User: The target is nucleoside 2-deoxyribosyltransferase from Variovorax guangxiensis: MPTRPRVYLAGPDVFRPDAEQHFAMLAAVCERHGLEALSPFDGEVDATSAQAIYDANMAKLRAADGVVANLAPFRGEEPDSGTVFEVGVAAARGVPVVGYGAQKLAPGLAGAVTLAESAEEAIRVMAGVLKQRP

The starting design is a 94-residue minibinder: SEEEDEKFEELRERLRRALREIAEIYKYHPDNPLLDLVFVQIQIIYALISQFKKTPDGTPEKKEVLEKLEKAIEELEENVEEMFEEAEEEEANQ

In silico complex, binder last:
């Protein structure tokens, strides 16, 4: 039985020069709010192909009780397409999604996401949402 | 070992430099076809970093992970270099 709700941290943050420290900070925020963070970087993987990476990320997403997504503009004015895909998968499965980094979203995406003003607020909102669920 | 730890930190610094360069490519050339491959490479690299940290010191497995990590970093650096060459060609053709 899981003891804490699990939250998948979606976003293009892998491209940050400080990505390891950044995810560690987000994980610490999750812990302060009673959540376990799932990162796309975690785990043992024989990752020699794009398919193996995709499968590992989908397994983590399927294990998640919620998704906190960085929806900041990435390649131009739109959020990262890989992140948007993961939001779509979560939404279709009825998993709650809280996004941050954007003030306005395309109508289809806006329907799937609750927006927060920061990563920490998104995590706090997610913690509240997951406490309300049985 | 001390030598393995020094090499590991050197490789992590090389990764950070590559990430900064990739951010410049994303900013100005978001349609570069190598960006999708680079995303996969970065994820493989972080998996190898995680494996290195979890593998006990003094084992042949730790040496093997470090060698795979170095090769993965070299391949990333080659693709970053190619992306800059393509960016220079595009600017020259404008």
């Amino acid at each position: 039985m899981p003891t804490r709700p699990r939250v998948y941290l979606a976003g293009p943050d892998v491209f940050r020069p400080d990505a390891e420290q950044h995810f560690a900070m987000l994980a610490a925020v999750c812990e302060r709010h009673g959540l376990e963070a799932l990162s796309p970087f975690d785990g043992e993987v024989d990752a020699t192909s794009a398919q193996a990476i995709y499968d590992a990320n989908m397994a983590k997403l399927r294990a998640a009780d919620g998704v906190v997504a960085n929806l900041a503009p990435f390649r131009g004015e739109e959020p990262d397409s890989g992140t948007v895909f993961e939001v779509g998968v979560a939404a279709a499965r009825g998993v709650p999604v809280v996004g941050y980094g954007a003030q306005k979203l395309a109508p289809g995406l806006a329907g799937a996401v609750t927006l927060a003003e920061s990563a920490e607020e998104a995590i706090r909102v997610m913690a509240g949402v997951l406490k309300q669920r049985p | 070992s001390e030598e393995e730890d020094e090499k590991f930190e050197e490789l992590r610094e090389r990764l950070r430099r590559a990430l900064r360069e990739i951010a410049e490519i994303y900013k100005y050339h978001p349609d570069n076809p190598l960006l999708d491959l680079v995303f996969v490479q970065i994820q493989i690299i972080y998996a190898l970093i995680s494996q290195f940290k979890k593998t006990p010191d003094g084992t042949p497995e730790k040496k093997e992970v470090l060698e795979k990590l170095e090769k993965a970093i070299e391949e990333l650096e080659e693709n970053v270099e190619e992306m800059f060459e393509e960016a220079e060609e595009e600017e020259a053709n404008q």

Where do they meet?

Model: The binder's first two helices and their connecting loop face the target around V14 to E20, P40 to N57, and F74 to G76. All structures and binding effects here are computed, not measured. Each step modifies the parent, meaning the best design so far.

User: What do the binder substitutions L19->A, F39->Y, V40->S and Q43->R do?

Model: The original residues touch target P17, F15, A50 and I53, respectively, and Q43 also hydrogen-bonds to target N57. The variant ranks worse. Its placement is uncertain, so no single substitution can be blamed.

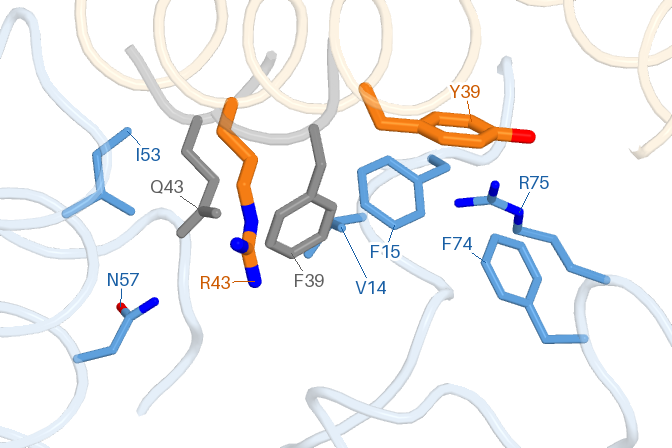
F39->Y and Q43->R near target F15, I53 and N57, with old side chains gray, new ones orange and target residues blue. Here and below, any dashes link polar atoms that lie close in one sampled model; the discussion ignores those that don't recur across predictions.

User: What about I22->D with Q43->N?

Model: I22 has no stable target contact, while Q43 reaches target I53 and N57. Predicted affinity is lower, with no reliable pose. Asparagine may be too short, or aspartate may unsettle the first helix.

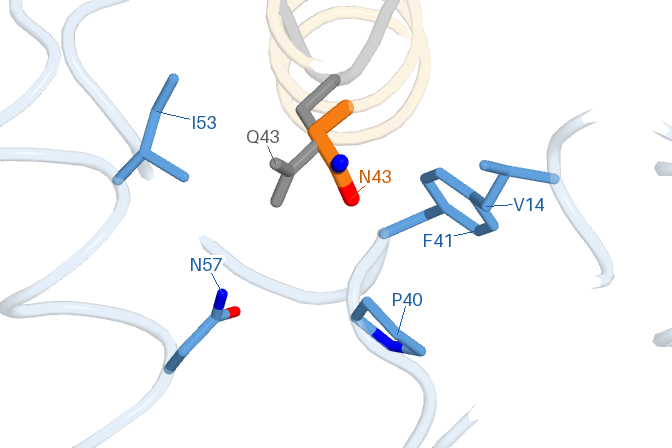
Q43->N near target I53 and N57.

User: And L19->D alone?

Model: L19 rests against target P17. This design is predicted to bind more weakly. Its position is unresolved, but a charge probably suits this nonpolar contact poorly.

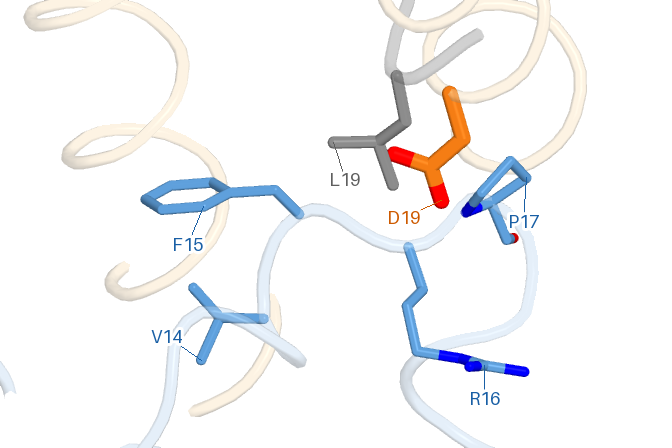
L19->D beside target F15 and P17.

User: How do V40->K and I49->R fare?

Model: V40 contacts target A50, and I49 grazes target E20. The pair ranks worse and gives no dependable pose. Either new charge could disrupt hydrophobic packing.

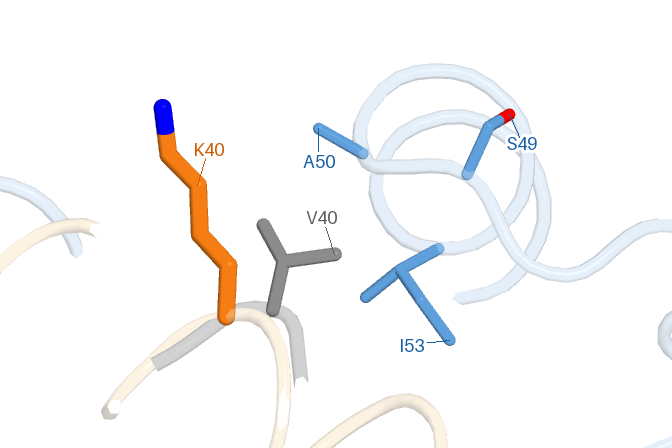
V40->K near target A50 and I53.

User: What happens with K53->N?

Model: K53 forms a salt bridge with target E20. Predicted affinity is about the same, so the parent stays. Asparagine makes no lasting contact, suggesting the bridge contributes little.

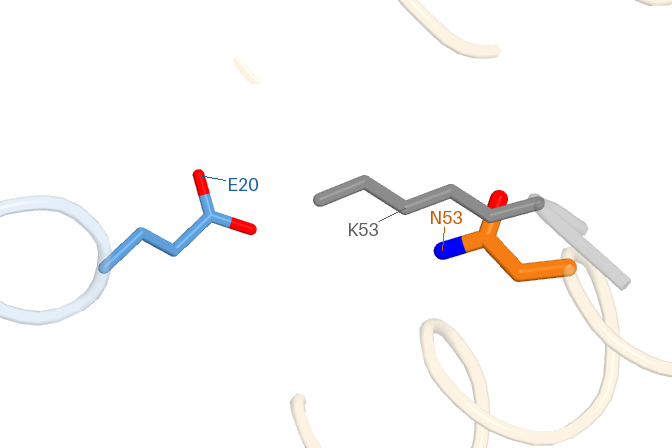
K53->N opposite target E20.

User: And L19->V with F39->I?

Model: L19 lies on target P17, and F39 on target F15. Predicted affinity falls, and the binder cannot be placed reliably. Both replacements are beta-branched, which may suit these helices poorly.

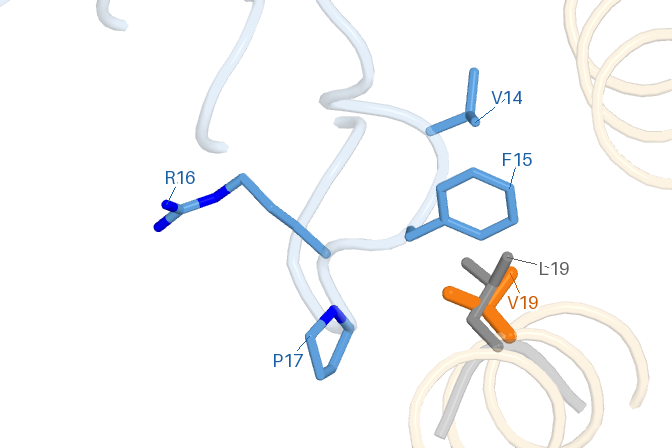
L19->V near target F15 and P17.

User: What about R12->I and I44->F?

Model: R12 pairs with target E20, and I44 touches target A47 and I53. The result ranks worse. With the pose uncertain, a lost salt bridge and a crowding ring are both plausible causes.

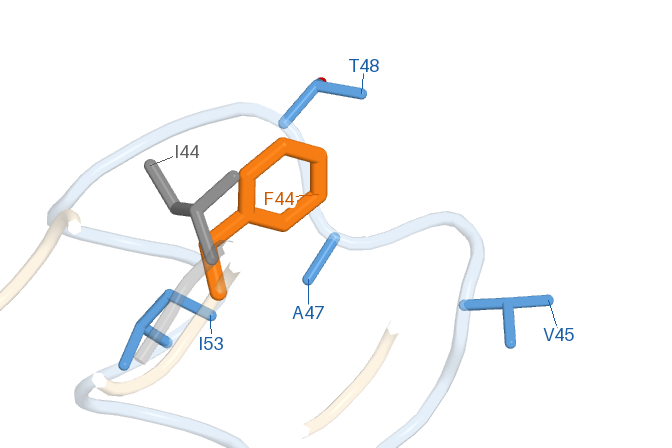
I44->F near target A47 and I53.

User: What does Q43->Y do?

Model: It replaces the glutamine contacting target I53 and N57. The design is predicted to bind more tightly and becomes the parent. Tyrosine gives up the N57 hydrogen bond but packs against target V14, F15, P40 and I53. Its ring probably fills this hydrophobic patch better than the glutamine, arginine or asparagine seen earlier.

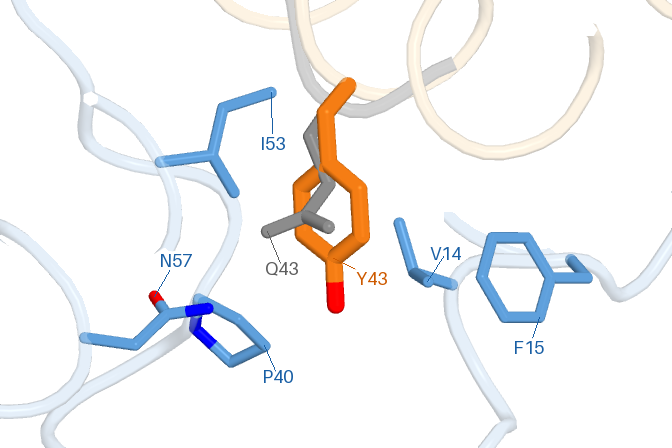
Q43->Y among target V14, F15, P40 and I53.

User: And V40->L with Q51->K?

Model: V40 sits on target A50, and Q51 brushes target V45. The pair ranks better and is kept. Leucine retains the A50 contact, while lysine finds no steady partner. Leucine may fit more snugly or favor the helix, though the contacts offer no clear explanation.

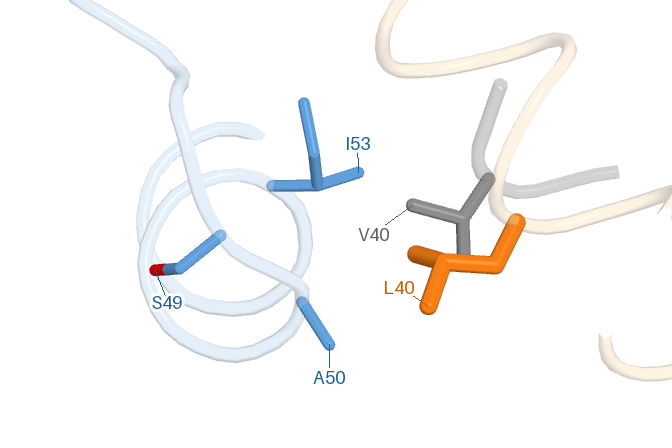
V40->L beside target A50 and I53.

User: How about F39->H and Y46->R?

Model: In this parent, F39 touches target F15, F74 and R75, and Y46 touches target E20 and F41. Predicted affinity is higher, and both carry forward. Histidine keeps only F15. Arginine packs on target V14 and F41 and hydrogen-bonds to the backbone of target V14 and R16. Those bonds may drive the gain, though neither substitution is tested alone.

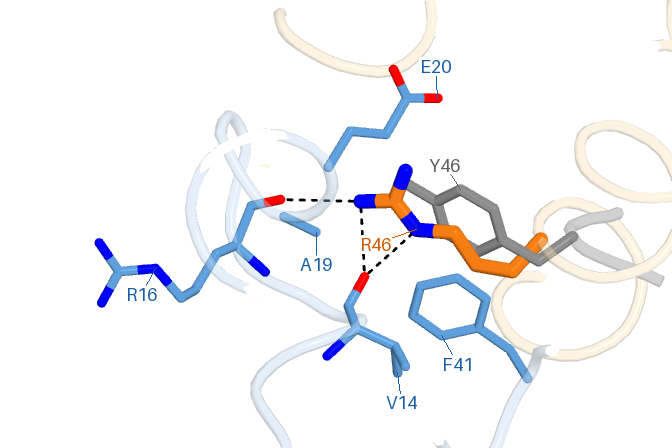
Y46->R near target V14, R16 and F41.

User: What follows from Y26->R and K54->R?

Model: Y26 contacts target F15, F74 and R75, with a backbone hydrogen bond to G76, while K54 skims target G43. This variant ranks better and becomes the parent. R26 loses F15 but adds a hydrogen bond to the F74 backbone, and R54 forms a salt bridge with target E44. Either new polar link could help.

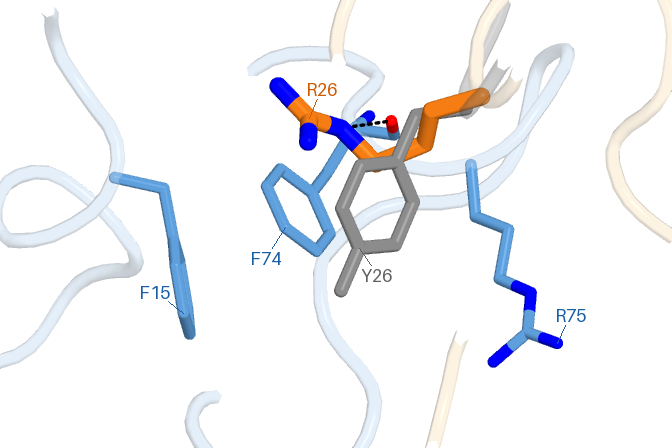
Y26->R beside target F15, F74 and R75.

User: And P30->Q with R46->V?

Model: P30 lies against target R75 and G76, hydrogen-bonding to R75 through its backbone. R46 bonds to the backbone of target V14 and R16. Binding is predicted to be weaker. Glutamine adds a hydrogen bond to G76, and valine packs on target V14, P40 and F41. Valine cannot make arginine's hydrogen bonds, a likely cost, and the binder's salt bridge to E44 also disappears.

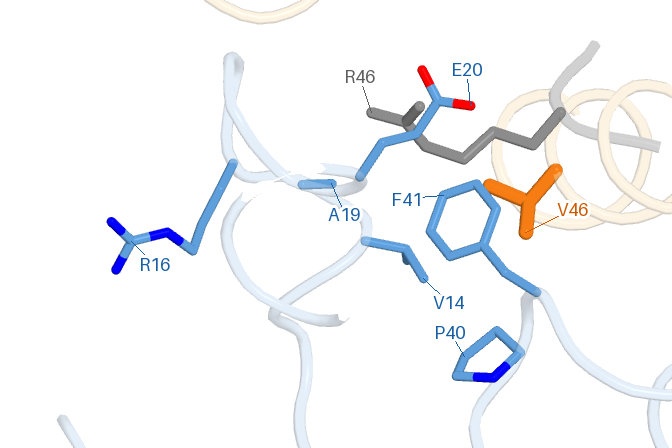
R46->V near target V14, R16, P40 and F41.

User: What about E9->N, L19->A, A47->L and S50->G?

Model: Binder E9 and S50 have no regular contacts, L19 touches target F15 and P17, and binder A47 only grazes target V45 and A47. Predicted affinity rises, and all are kept. Leucine now packs on target V45, A47 and I53, plausibly supplying the gain. Alanine still reaches P17, while asparagine and glycine make no steady contact. L19->A also appears in the first step, so a group's result need not apply to each member.

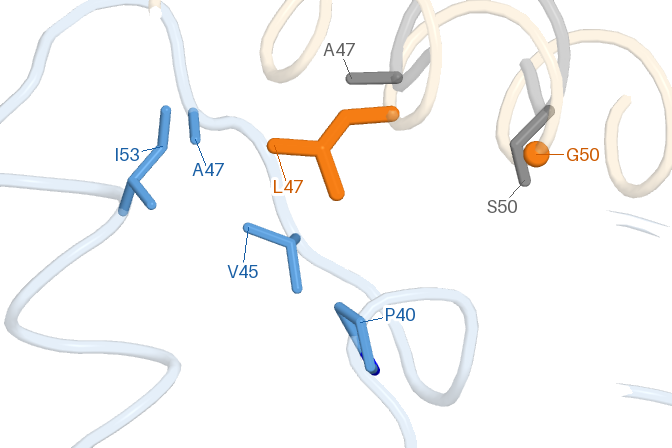
A47->L and S50->G near target P40, V45, A47 and I53.

User: And A23->E with M83->L?

Model: Neither original residue holds a target contact. The design ranks better and is the new parent. E23 rests on target P17, perhaps usefully extending the interface. L83, in the third helix, stays out of contact, so any effect is probably indirect.

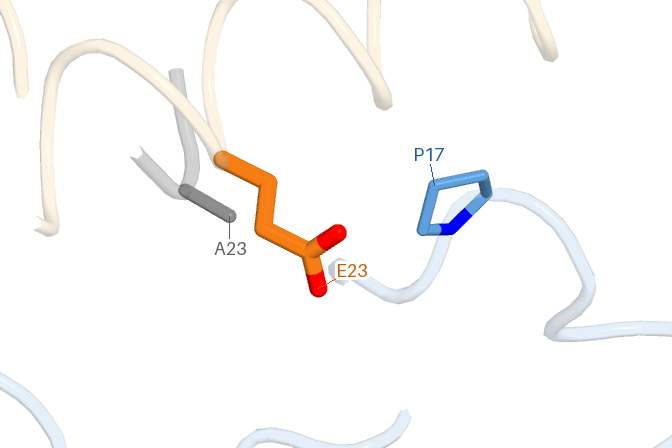
A23->E beside target P17.

User: How do R16->F and L48->Y fare?

Model: Binder R16 touches target P17, and L48 touches target V45. Predicted affinity hardly moves, and neither is kept. Both rings preserve those contacts, and phenylalanine adds target D18, so extra bulk seems to offer little here.

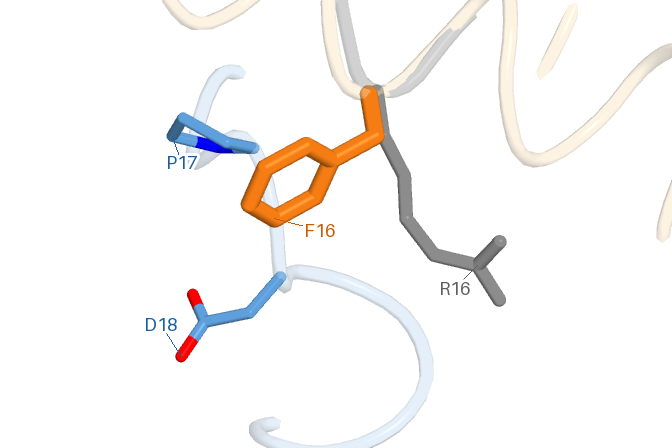
R16->F near target P17 and D18.

User: What about H39->Y, L40->S, R46->K and R54->K?

Model: H39 contacts target F15 and F74, and L40 contacts target A50 and I53. R46 bonds to the target backbone at V14 and R16, and R54 does so at F41 and G43. The combination ranks worse. Tyrosine keeps histidine's contacts, but serine only brushes I53. Both lysines lose the backbone bonds, although K54 pairs with target D42. Lost packing and hydrogen bonding probably both matter.

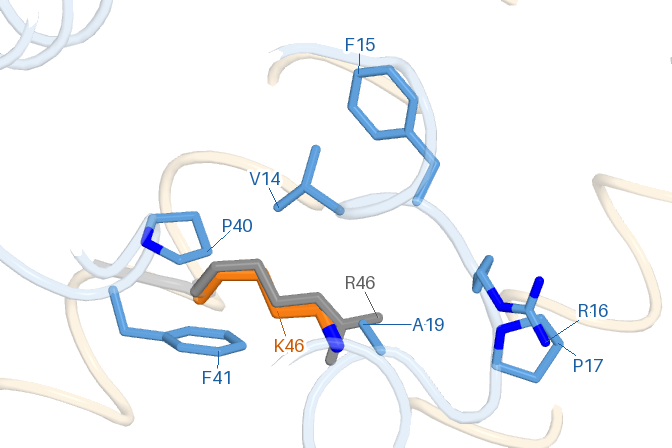
R46->K near target V14, R16 and F41.

User: And D36->E with K51->P?

Model: D36 forms a salt bridge with target R75, and K51 now rests on target V45. Predicted affinity is far lower. Glutamate scarcely meets R75, proline loses V45, and binder R26 and L35 stop packing on R75. Proline likely distorts the second helix, but the broken bridge may contribute too.

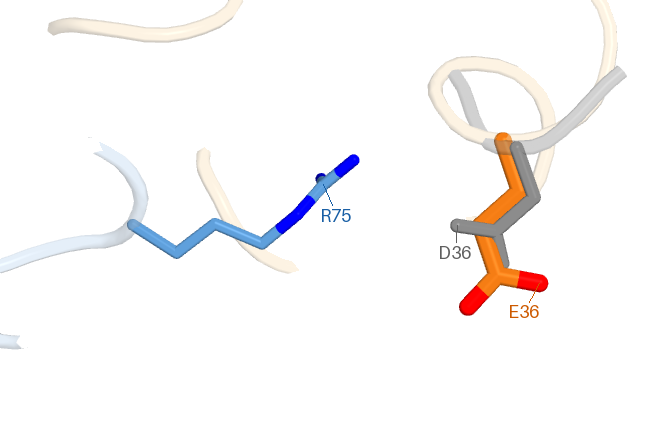
D36->E beside target R75.

User: What do D31->M and L35->M do?

Model: D31 grazes target R75, and L35 packs against it. The variant ranks about level with the parent, which stays. Both methionines touch R75 only lightly, suggesting that close packing here is dispensable.

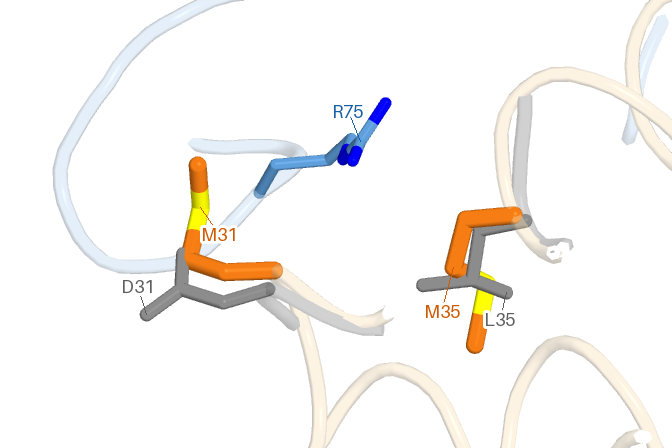
D31->M and L35->M near target R75.

User: And R26->F with I42->T?

Model: R26 packs on target F74 and R75 and bonds to the F74 backbone, while I42 touches target F15. Predicted binding is essentially unchanged, so the parent stands. Phenylalanine keeps the packing without the hydrogen bond, and threonine still meets F15. That bond therefore seems optional.

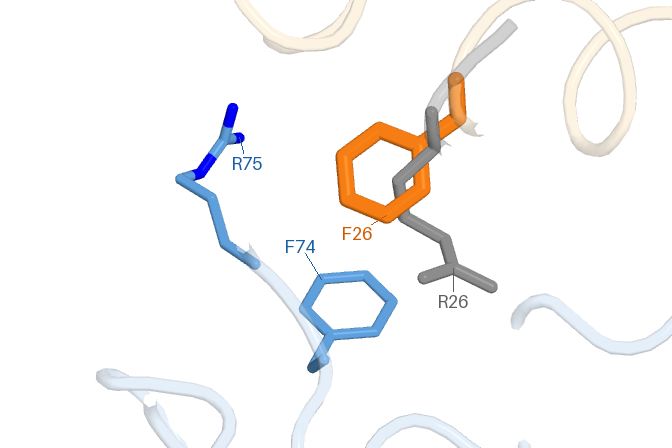
R26->F beside target F74 and R75.

User: Which design is best overall?

Model: The parent established by A23->E and M83->L, which ranks far better than the start and has a confidently predicted interface. It also carries E9->N, L19->A, Y26->R, F39->H, V40->L, Q43->Y, Y46->R, A47->L, S50->G, Q51->K and K54->R.

Its sequence is: SEEEDEKFNELRERLRRAAREIEEIRKYHPDNPLLDLVHLQIYIIRLLIGKFKRTPDGTPEKKEVLEKLEKAIEELEENVEELFEEAEEEEANQ

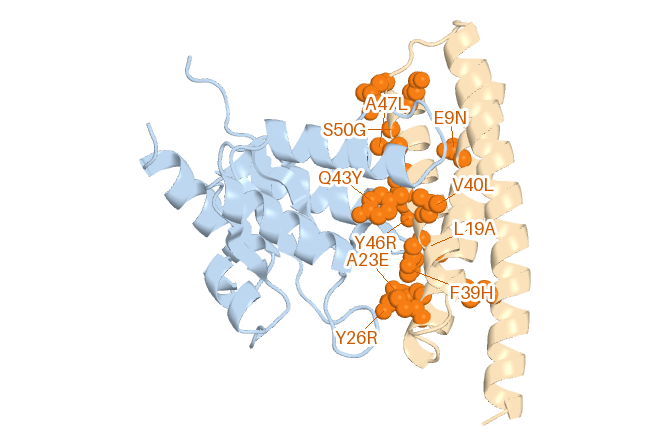
The final complex, with the target pale blue, the binder pale orange and side chains that differ from the start as orange spheres.

User: What does this target want from a binder?

Model: The predictions favor an intact second helix with tyrosine at binder position 43, against target V14, F15 and I53. That is the only gain traced to a single substitution. Grouped changes support leucine at binder 40 and 47, covering target A50, I53 and V45, and arginine at binder 46 and 54, reaching the target backbone. They also favor keeping binder D36 paired with target R75, a small nonpolar residue at binder 19 beside target P17, and a long or aromatic side chain at binder 26 against target F74.

The models argue against aspartate at binder 19 and, less directly, against proline within the second helix, serine or lysine at 40, and valine or lysine at 46. Extra bulk at binder 16 and 48 and the salt bridge from binder K53 make little predicted difference.